Reshaping a small helical binder for a YtzH-like protein

An aspartate sits on a helix of our target beside a leucine and an isoleucine, a negative charge at the edge of an oily patch. The target is a YtzH-like family protein from Bacillaceae, and our binder is a miniprotein of 87 residues. Every structure and binding outcome I describe is computed rather than measured.

Here is the target: MSLTHNNQVQLLEDILNNHLEDCCGTVSECQQLERLVQSLLGNQAIPEQMQPLLENIYAYCQEGCQSNDLNNHIHSNQEQLSQWVGEIDTYSALL

Here is the starting binder: SKIKLREDVKFLFLFVVFKYIYVLRRMKKKGVKNPSPIAKIEKAAKKIQKLAKKIENAKDEEEMEKIMEILLKLYEILRELKKALKQ

Predicted complex (target, then binder):
Amino acid sequence: MSLTHNNQVQLLEDILNNHLEDCCGTVSECQQLERLVQSLLGNQAIPEQMQPLLENIYAYCQEGCQSNDLNNHIHSNQEQLSQWVGEIDTYSALL
Amino acid sequence: SKIKLREDVKFLFLFVVFKYIYVLRRMKKKGVKNPSPIAKIEKAAKKIQKLAKKIENAKDEEEMEKIMEILLKLYEILRELKKALKQ
């Protein structure tokens, strides 16, 4: 059994919650988060309504990977992180 | 499918390690002295070490599937532990 898209969505939400709650991360984590989001964007089982959300999170991850101050990047996006987690919660309830 | 499963296992393993580090940081920040959370995090550390060896040495898809199931359960244990430390 491989990692399901439901597992990937739950993992994504948990990681974003760590950024929201702890306001810190590493470039290595951002690189793996970018890969996670890219995998979800390519998965046809993911509702089309989630595409814009995942694209925004993907851009967030890309900026984080290239950031000179990752903790500041995470801090600057606190409102967006909170909104994205709420949106993931909404779509997860419909899965 | 065999290549995807091995990649998924390695991928999830990295996130288990990241989560373990978040939990450890939370425990240090809160100054946790209670034996129960300390024993749980120490048990998780030992399990992570054993899983790293199992991933390296796994010979077939059946072993990888068992490792995947263990990783998912371990991640959930770590998530619940971090949640309990939020207060």
């Amino acid at each position: 059994m491989s990692l399901t898209h439901n597992n990937q969505v739950q993992l994504l939400e948990d990681i974003l919650n760590n950024h929201l709650e702890d306001c810190c991360g590493t470039v290595s984590e951002c690189q793996q988060l970018e890969r996670l989001v890219q995998s979800l964007l390519g998965n046809q089982a993911i509702p089309e309504q989630m595409q814009p959300l995942l694209e925004n999170i993907y851009a967030y991850c890309q900026e984080g990977c290239q950031s000179n101050d990752l903790n500041n990047h995470i801090h600057s996006n606190q409102e967006q992180l909170s909104q994205w987690v709420g949106e993931i919660d909404t779509y997860s309830a419909l899965l | 499918s065999k290549i995807k499963l091995r990649e998924d296992v390695k991928f999830l393993f990295l996130f288990v390690v990241f989560k373990y580090i978040y939990v450890l940081r939370r425990m240090k920040k809160k100054g946790v002295k209670n034996p129960s959370p300390i024993a749980k995090i120490e048990k998780a550390a030992k399990k992570i070490q054993k899983l790293a060896k199992k991933i390296e040495n796994a010979k077939d898809e059946e072993e990888m599937e068992k490792i995947m199931e263990i990783l998912l359960k371990l991640y959930e244990i770590l998530r619940e532990l971090k949640k309990a430390l939020k207060q």

The binder's first helix lays Phe11, Phe15 and Phe18 across the target's Leu11, Ile15, Gln32 and Leu36. Its third helix runs from the target's N-terminus, past that aspartate, Asp14, toward the acidic Glu21 and Asp22. Each round alters the best design so far, which I call the parent.

We begin with K4H, D8G and L72T, which our model estimates diminish binding. Binder Asp8 hydrogen-bonds to the backbone of target Leu3, and glycine has no side chain to do that. The binder's positions 4 and 72 only graze the target, before and after. The binder shifts, and its Phe11 loses its packing. The missing hydrogen bond may matter, but we cannot separate the three changes.

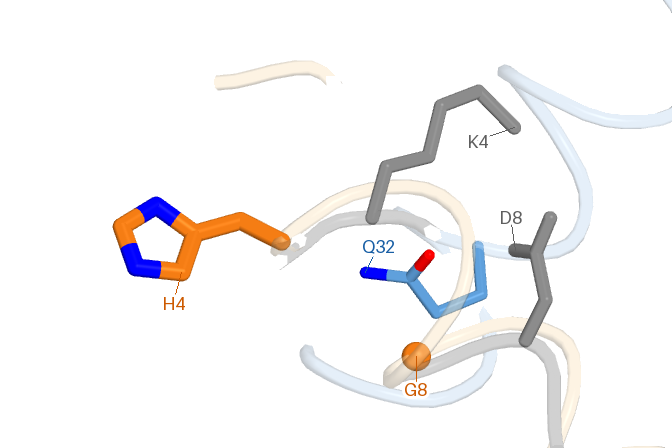
D8G and K4H near target Gln32, with the old binder laid onto the new pose, old side chains in gray, new ones in orange and the target's in blue. Throughout, dashed lines are the polar contacts of just the one model drawn; some don't hold up in repeat predictions, and the text doesn't count them.

Next is L72F, whose predicted affinity, set against the parent, comes out far behind. On the binder's third helix, leucine only brushes the target's Met1, Leu3 and Asn7, whereas phenylalanine rests firmly against them. Meanwhile, binder Phe11 loses target Leu36. In this parent, the added bulk may come at the expense of neighboring packing.

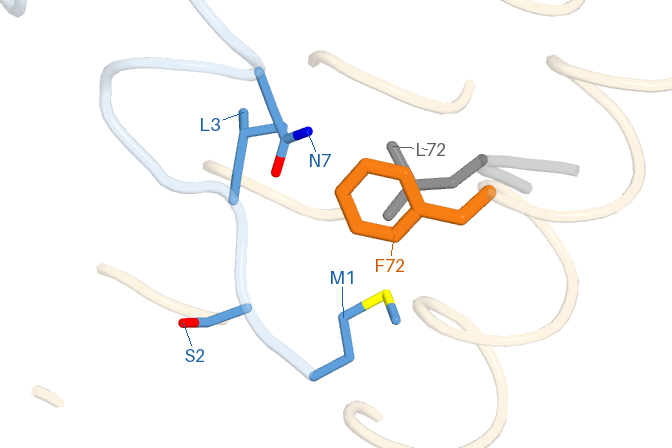
L72F beside target Met1, Ser2, Leu3 and Asn7.

For F11I, the affinity prediction is a decline from the parent. The binder's ring spans the target's Gln32, Arg35 and Leu36, while the shorter isoleucine scarcely reaches Gln32. Binder Phe15 picks up target Leu36, but apparently that does not make up for the broad surface lost.

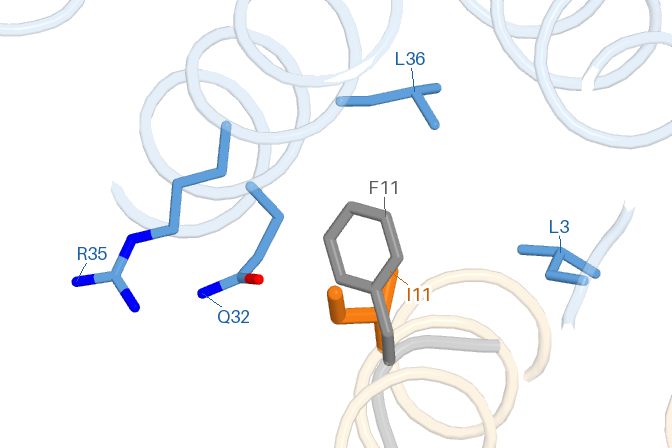
F11I with target Leu3, Gln32, Arg35 and Leu36.

Our model estimates that Y22T sharply diminishes binding. This first-helix tyrosine lies against the target's Asn18, Asp22, Cys24 and Glu29, hydrogen-bonding to Glu29 and the Cys24 backbone. Threonine also has a hydroxyl, but seems too short to deliver it. Binder Phe18 comes away from target Gln32 as well.

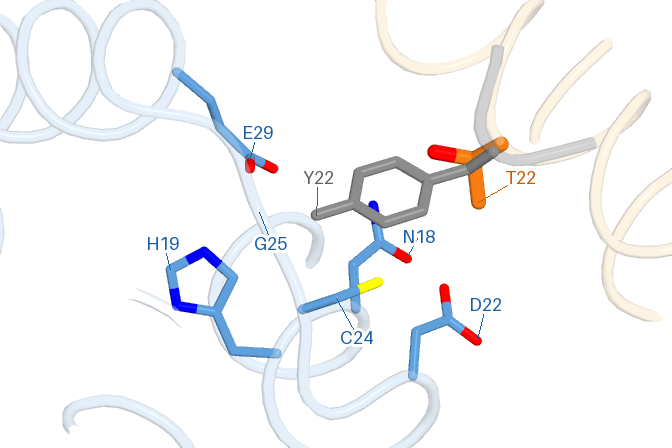
Y22T among target residues including Asn18, Asp22, Cys24 and Glu29.

The variant with L5N and K82H comes out far behind the parent in predicted affinity. Binder Leu5 has little contact to lose. Binder Lys82, however, hydrogen-bonds to target Asn18 and forms salt bridges with Glu21 and Asp22. Histidine, shorter and mostly uncharged, finds no lasting partner, and the binder shifts. I suspect the lysine's loss, although neither change is tested alone.

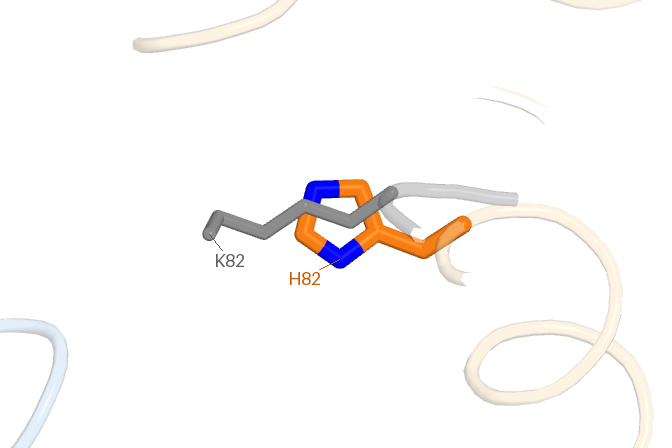
K82H, with the old binder laid onto the new pose and no target residue near enough to draw.

For K19H with K86H, the prediction is a steep decline in affinity. Binder Lys19 pairs with target Asp14 and hydrogen-bonds to Asn18, while histidine merely leans on Asn18. Near the binder's tail, position 86 gives up its salt bridge to target Glu21. The binder moves, and its Asp8 releases target Leu3, so the disturbance extends well beyond the changed residues.

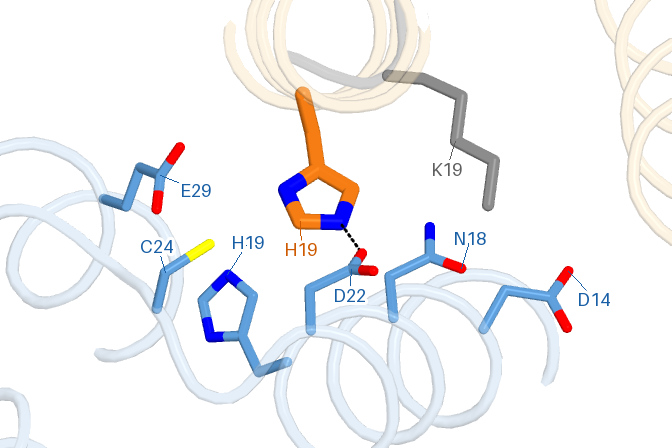
K19H with target residues including Asp14, Asn18 and Asp22.

Now take L5V, F11V and F15H together, which our model estimates greatly diminish binding. It cannot place this binder reliably, so we have no new contacts to read. In the parent, Phe11 and Phe15 cover the target's Leu11, Ile15 and Leu36. A small valine and a polar histidine plausibly make a poor cover for that greasy surface.

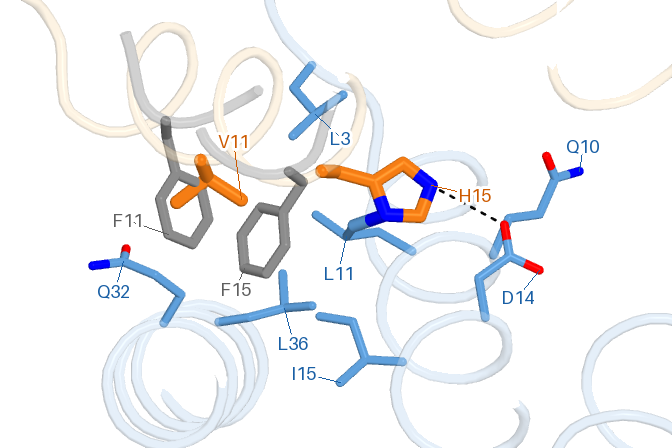
F15H and F11V with target residues including Leu11, Ile15, Gln32 and Leu36.

The predicted affinity of F15M, set against the parent, comes out far behind. Methionine keeps the target's Leu11 and Ile15 but loses Gln32. Elsewhere, hydrogen bonds disappear from binder Lys19 to target Asn18 and from binder Tyr22 to the target's Cys24 backbone. Being hydrophobic seems insufficient here; a rigid, flat ring may help seat the whole helix.

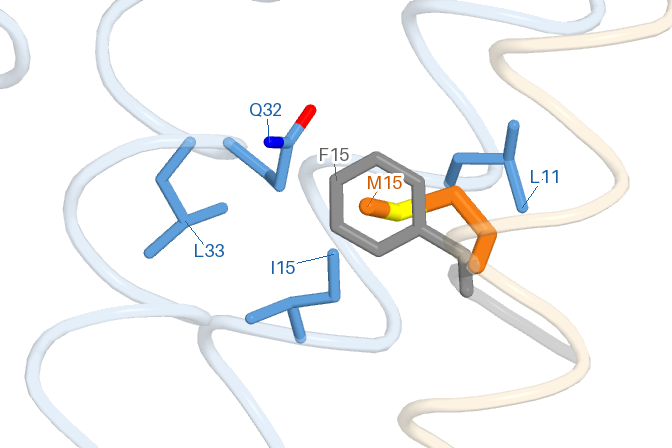
F15M against target Leu11, Ile15, Gln32 and Leu33.

For F18K with M68L, we get a large decline in computed affinity. Binder Phe18 rests on the target's Glu29 and Gln32, and lysine trades that packing for a salt bridge to Glu29. Binder Leu68 keeps methionine's contact with target Leu3 and adds Ser2. The binder slides, taking its Phe11 off target Arg35 and Leu36. A new charge pair, then, need not mean a better interface.

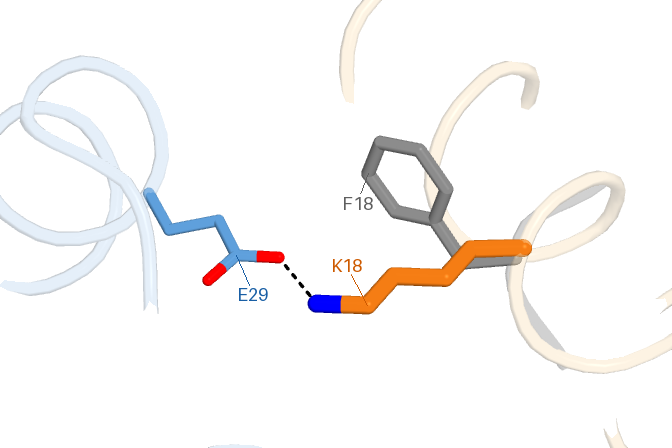
F18K beside target Glu29, with the old binder laid onto the new pose.

Our model estimates that Y22Q leaves binding about unchanged. Glutamine gives up the tyrosine's contacts but hydrogen-bonds to target Asn18, while target Glu21 switches its salt bridge from binder Lys82 to Arg26. Compare this with threonine: the position may need enough reach to find a polar partner more than it needs a ring. The starting design is still our parent.

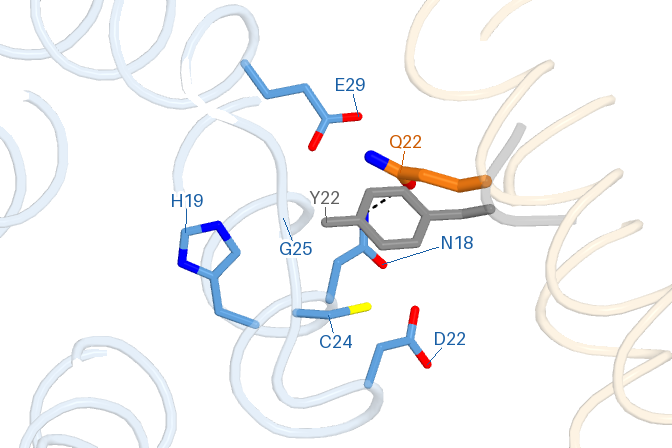
Y22Q among target residues including Asn18, Asp22, Cys24 and Glu29.

The K19M variant comes out ahead of the parent in predicted affinity. Lysine's salt bridge to target Asp14 and hydrogen bond to Asn18 give way to simple packing against Asp14. Binder Leu12 gains target Leu11, and binder Phe15 gains target Leu33 and Leu36, although binder Tyr22 loses its hydrogen bonds. Perhaps methionine lets the oily surfaces settle together without the cost of stripping water from a lysine. We carry K19M forward.

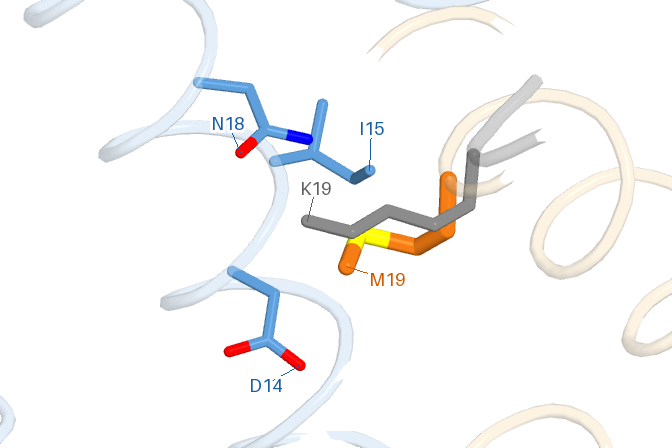
K19M beside target Asp14, Ile15 and Asn18.

For M19V with E69V, the prediction is a steep drop in affinity from this new parent. Valine at binder position 19 loses target Asp14 and only skims Ile15, and binder Tyr75 stops packing against Asp14 too. Binder position 69 touches target Met1 either way. That points toward the short, branched valine at 19, without proving it responsible.

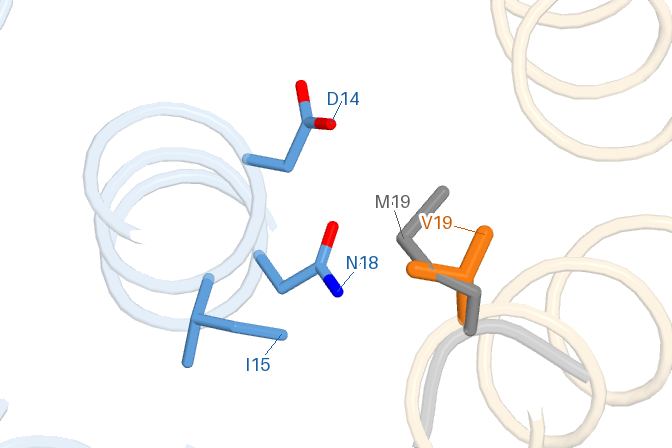
M19V beside target Asp14, Ile15 and Asn18.

Our model estimates that M19L diminishes binding. Leucine is close to methionine in size and greasiness, yet it loses target Asp14 and only brushes Asn18. Again, binder Tyr75 loses its packing on Asp14. I infer that this spot suits a slender, flexible chain better than a branched one, and methionine stays.

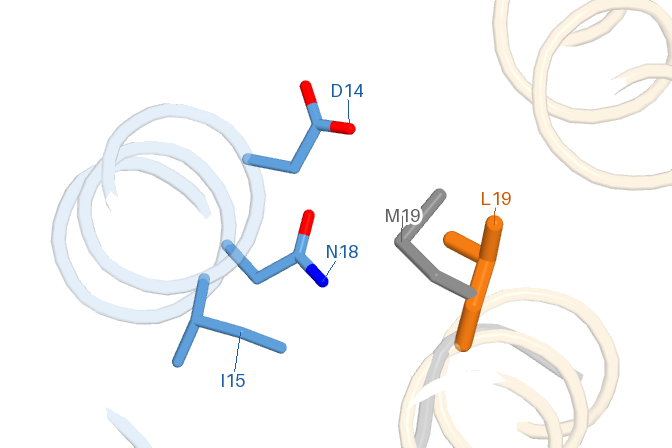
M19L beside target Asp14, Ile15 and Asn18.

With L14I and I21E together, predicted affinity comes out ahead of the parent. Binder position 14 lies against target Gln32 before and after, and position 21 makes no lasting contact in either form. Binder Lys82 gains a salt bridge to target Glu21, but the contacts at the changed positions do not explain the result. Both changes join the parent.

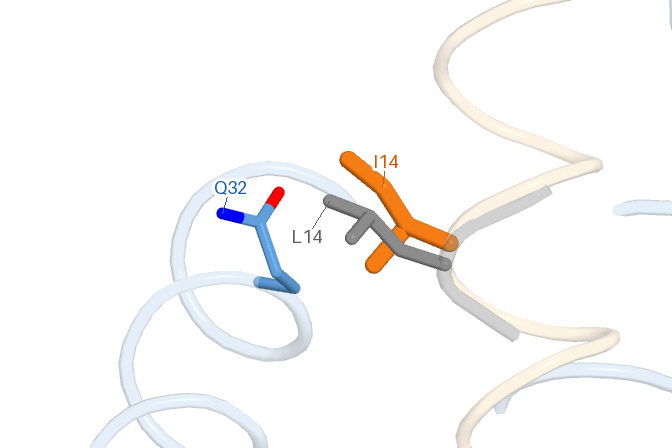
L14I next to target Gln32.

For V23A, L72F and K82W, the affinity prediction is an improvement over the parent. Binder Trp82 gives up lysine's salt bridge to target Glu21, keeps a hydrogen bond to Asn18, and spreads its ring over Asp14, Asn17 and Asn18. Binder Phe72 turns a glancing touch into packing on target Met1, Leu3 and Asn7, while position 23 stays out of contact. Binder Tyr22 also regains its hydrogen bond to target Glu29.

Recall that L72F alone fares badly in the starting design. Its surroundings may now suit it, or its companions may outweigh its cost. All three changes go forward, and none gets sole credit.

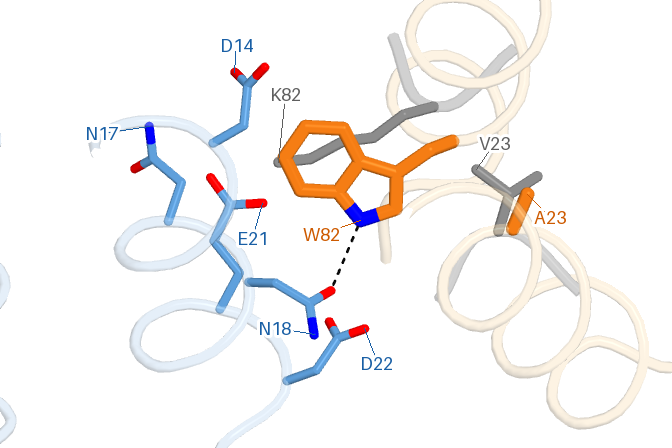
K82W and V23A with target Asp14, Asn17, Asn18, Glu21 and Asp22.

Our model estimates that R25S with F72H greatly diminishes binding, and it finds no trustworthy arrangement for the complex. In the parent, Arg25 lies against target Cys24, and Phe72 against target Met1, Leu3 and Asn7. Serine is much shorter and histidine more polar, so the pair could loosen both ends of the interface.

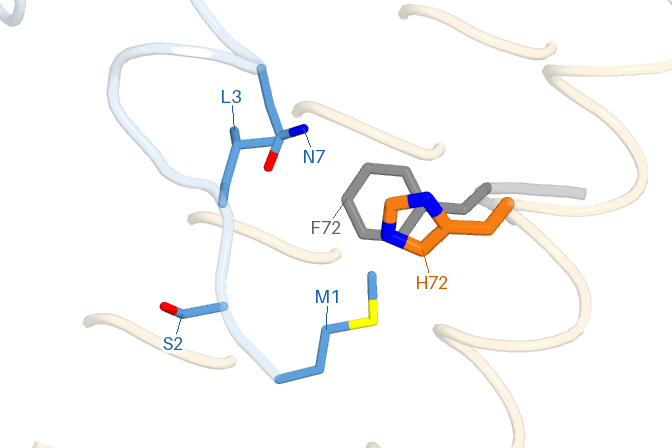
F72H near target Met1, Ser2, Leu3 and Asn7, with the variant laid onto the earlier design's pose.

The variant with F11I and A45G comes out about even with the parent in predicted affinity. Binder Ile11 keeps target Leu3 but loses Arg35 and Leu36, while binder Phe15 gains target Leu33. Position 45, on the binder's second helix, stays clear of the target. The remodelled interface may depend less on the ring at 11 than the original does, though A45G clouds that comparison. Neither change is kept.

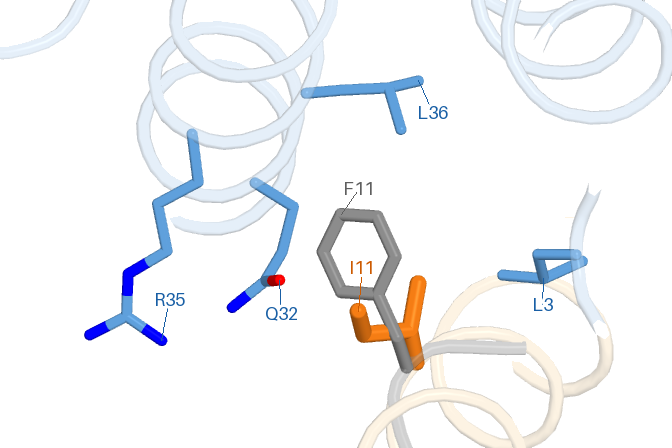
F11I with target Leu3, Gln32, Arg35 and Leu36.

For M27I, the prediction shows no real departure from the parent's affinity. Neither side chain at this position on the binder's first helix holds a contact with the target, so exchanging one hydrophobic residue for another plausibly matters little. The parent stays.

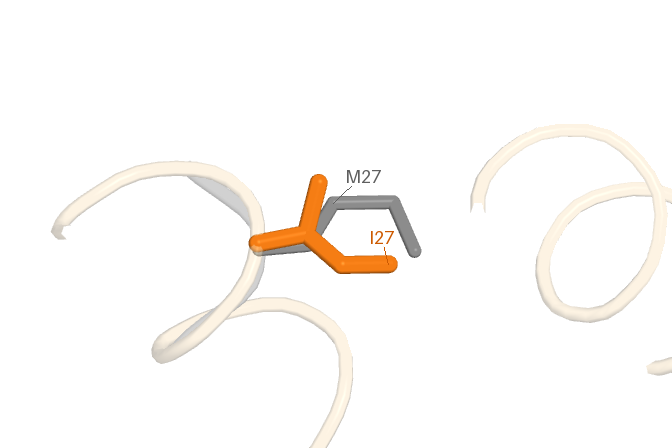
M27I, with no target residue near enough to draw.

Our model estimates that R79K with W82Y diminishes binding. Binder Lys79 preserves arginine's packing and salt bridge with target Asp14. Binder Tyr82 still holds target Asn18, but its smaller ring no longer covers Asp14 and Asn17, and binder Met19 loses Asp14 too. The lost tryptophan surface looks the likelier cause, though the changes arrive together. We keep the parent.

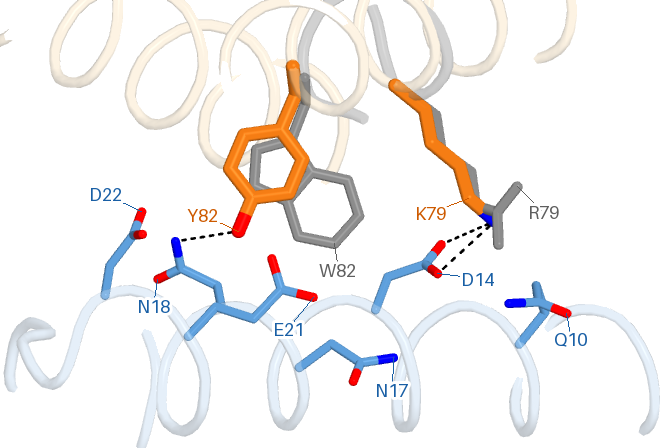
W82Y and R79K with target residues including Asp14, Asn17 and Asn18.

The best design therefore carries L14I, K19M, I21E, V23A, L72F and K82W. It is predicted to bind far better than the start, and its interface is modelled with confidence.

Here is its sequence: SKIKLREDVKFLFIFVVFMYEYALRRMKKKGVKNPSPIAKIEKAAKKIQKLAKKIENAKDEEEMEKIMEILFKLYEILRELWKALKQ

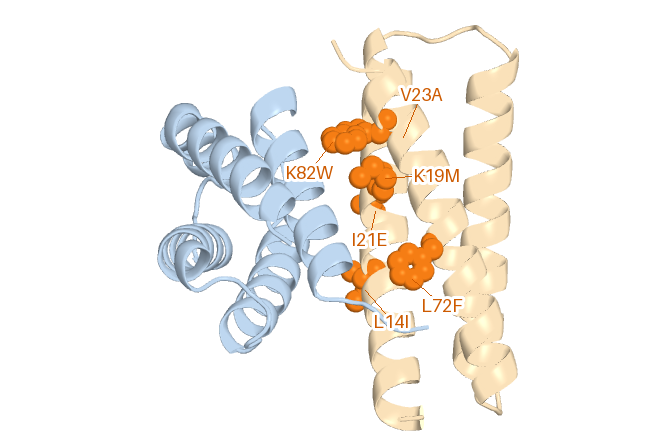
The whole final complex, with the target in pale blue, the binder in pale orange and the side chains that differ from the start as orange spheres.

So what does this target want? At the center, the predictions favor aromatic rings at binder positions 15 and 18, together covering the target's Leu11, Ile15, Glu29, Gln32 and Leu36. A ring at binder position 11 extends that cover, though its importance seems to vary with context. Beside target Asp14, they favor flexible methionine at binder position 19, and at 22 a side chain long enough to hydrogen-bond across the gap, such as tyrosine or glutamine.

Around that center, the favored design lays Trp82 over target Asn17 and Asn18, and meets target Asp14 with Tyr75 and Arg79. Its Arg26 and Lys86 answer the target's acidic Glu21 and Asp22, while its Asp8 holds the backbone of target Leu3. Its Phe72 covers the target's N-terminus, but is favored only in company with other changes.

The predictions argue against branched side chains at binder position 19, a short one at 22, and replacing the central rings with flexible or charged residues. They also suggest judging each new contact by what happens to its neighbors, because on this surface well-fitted packing can be worth more than a salt bridge.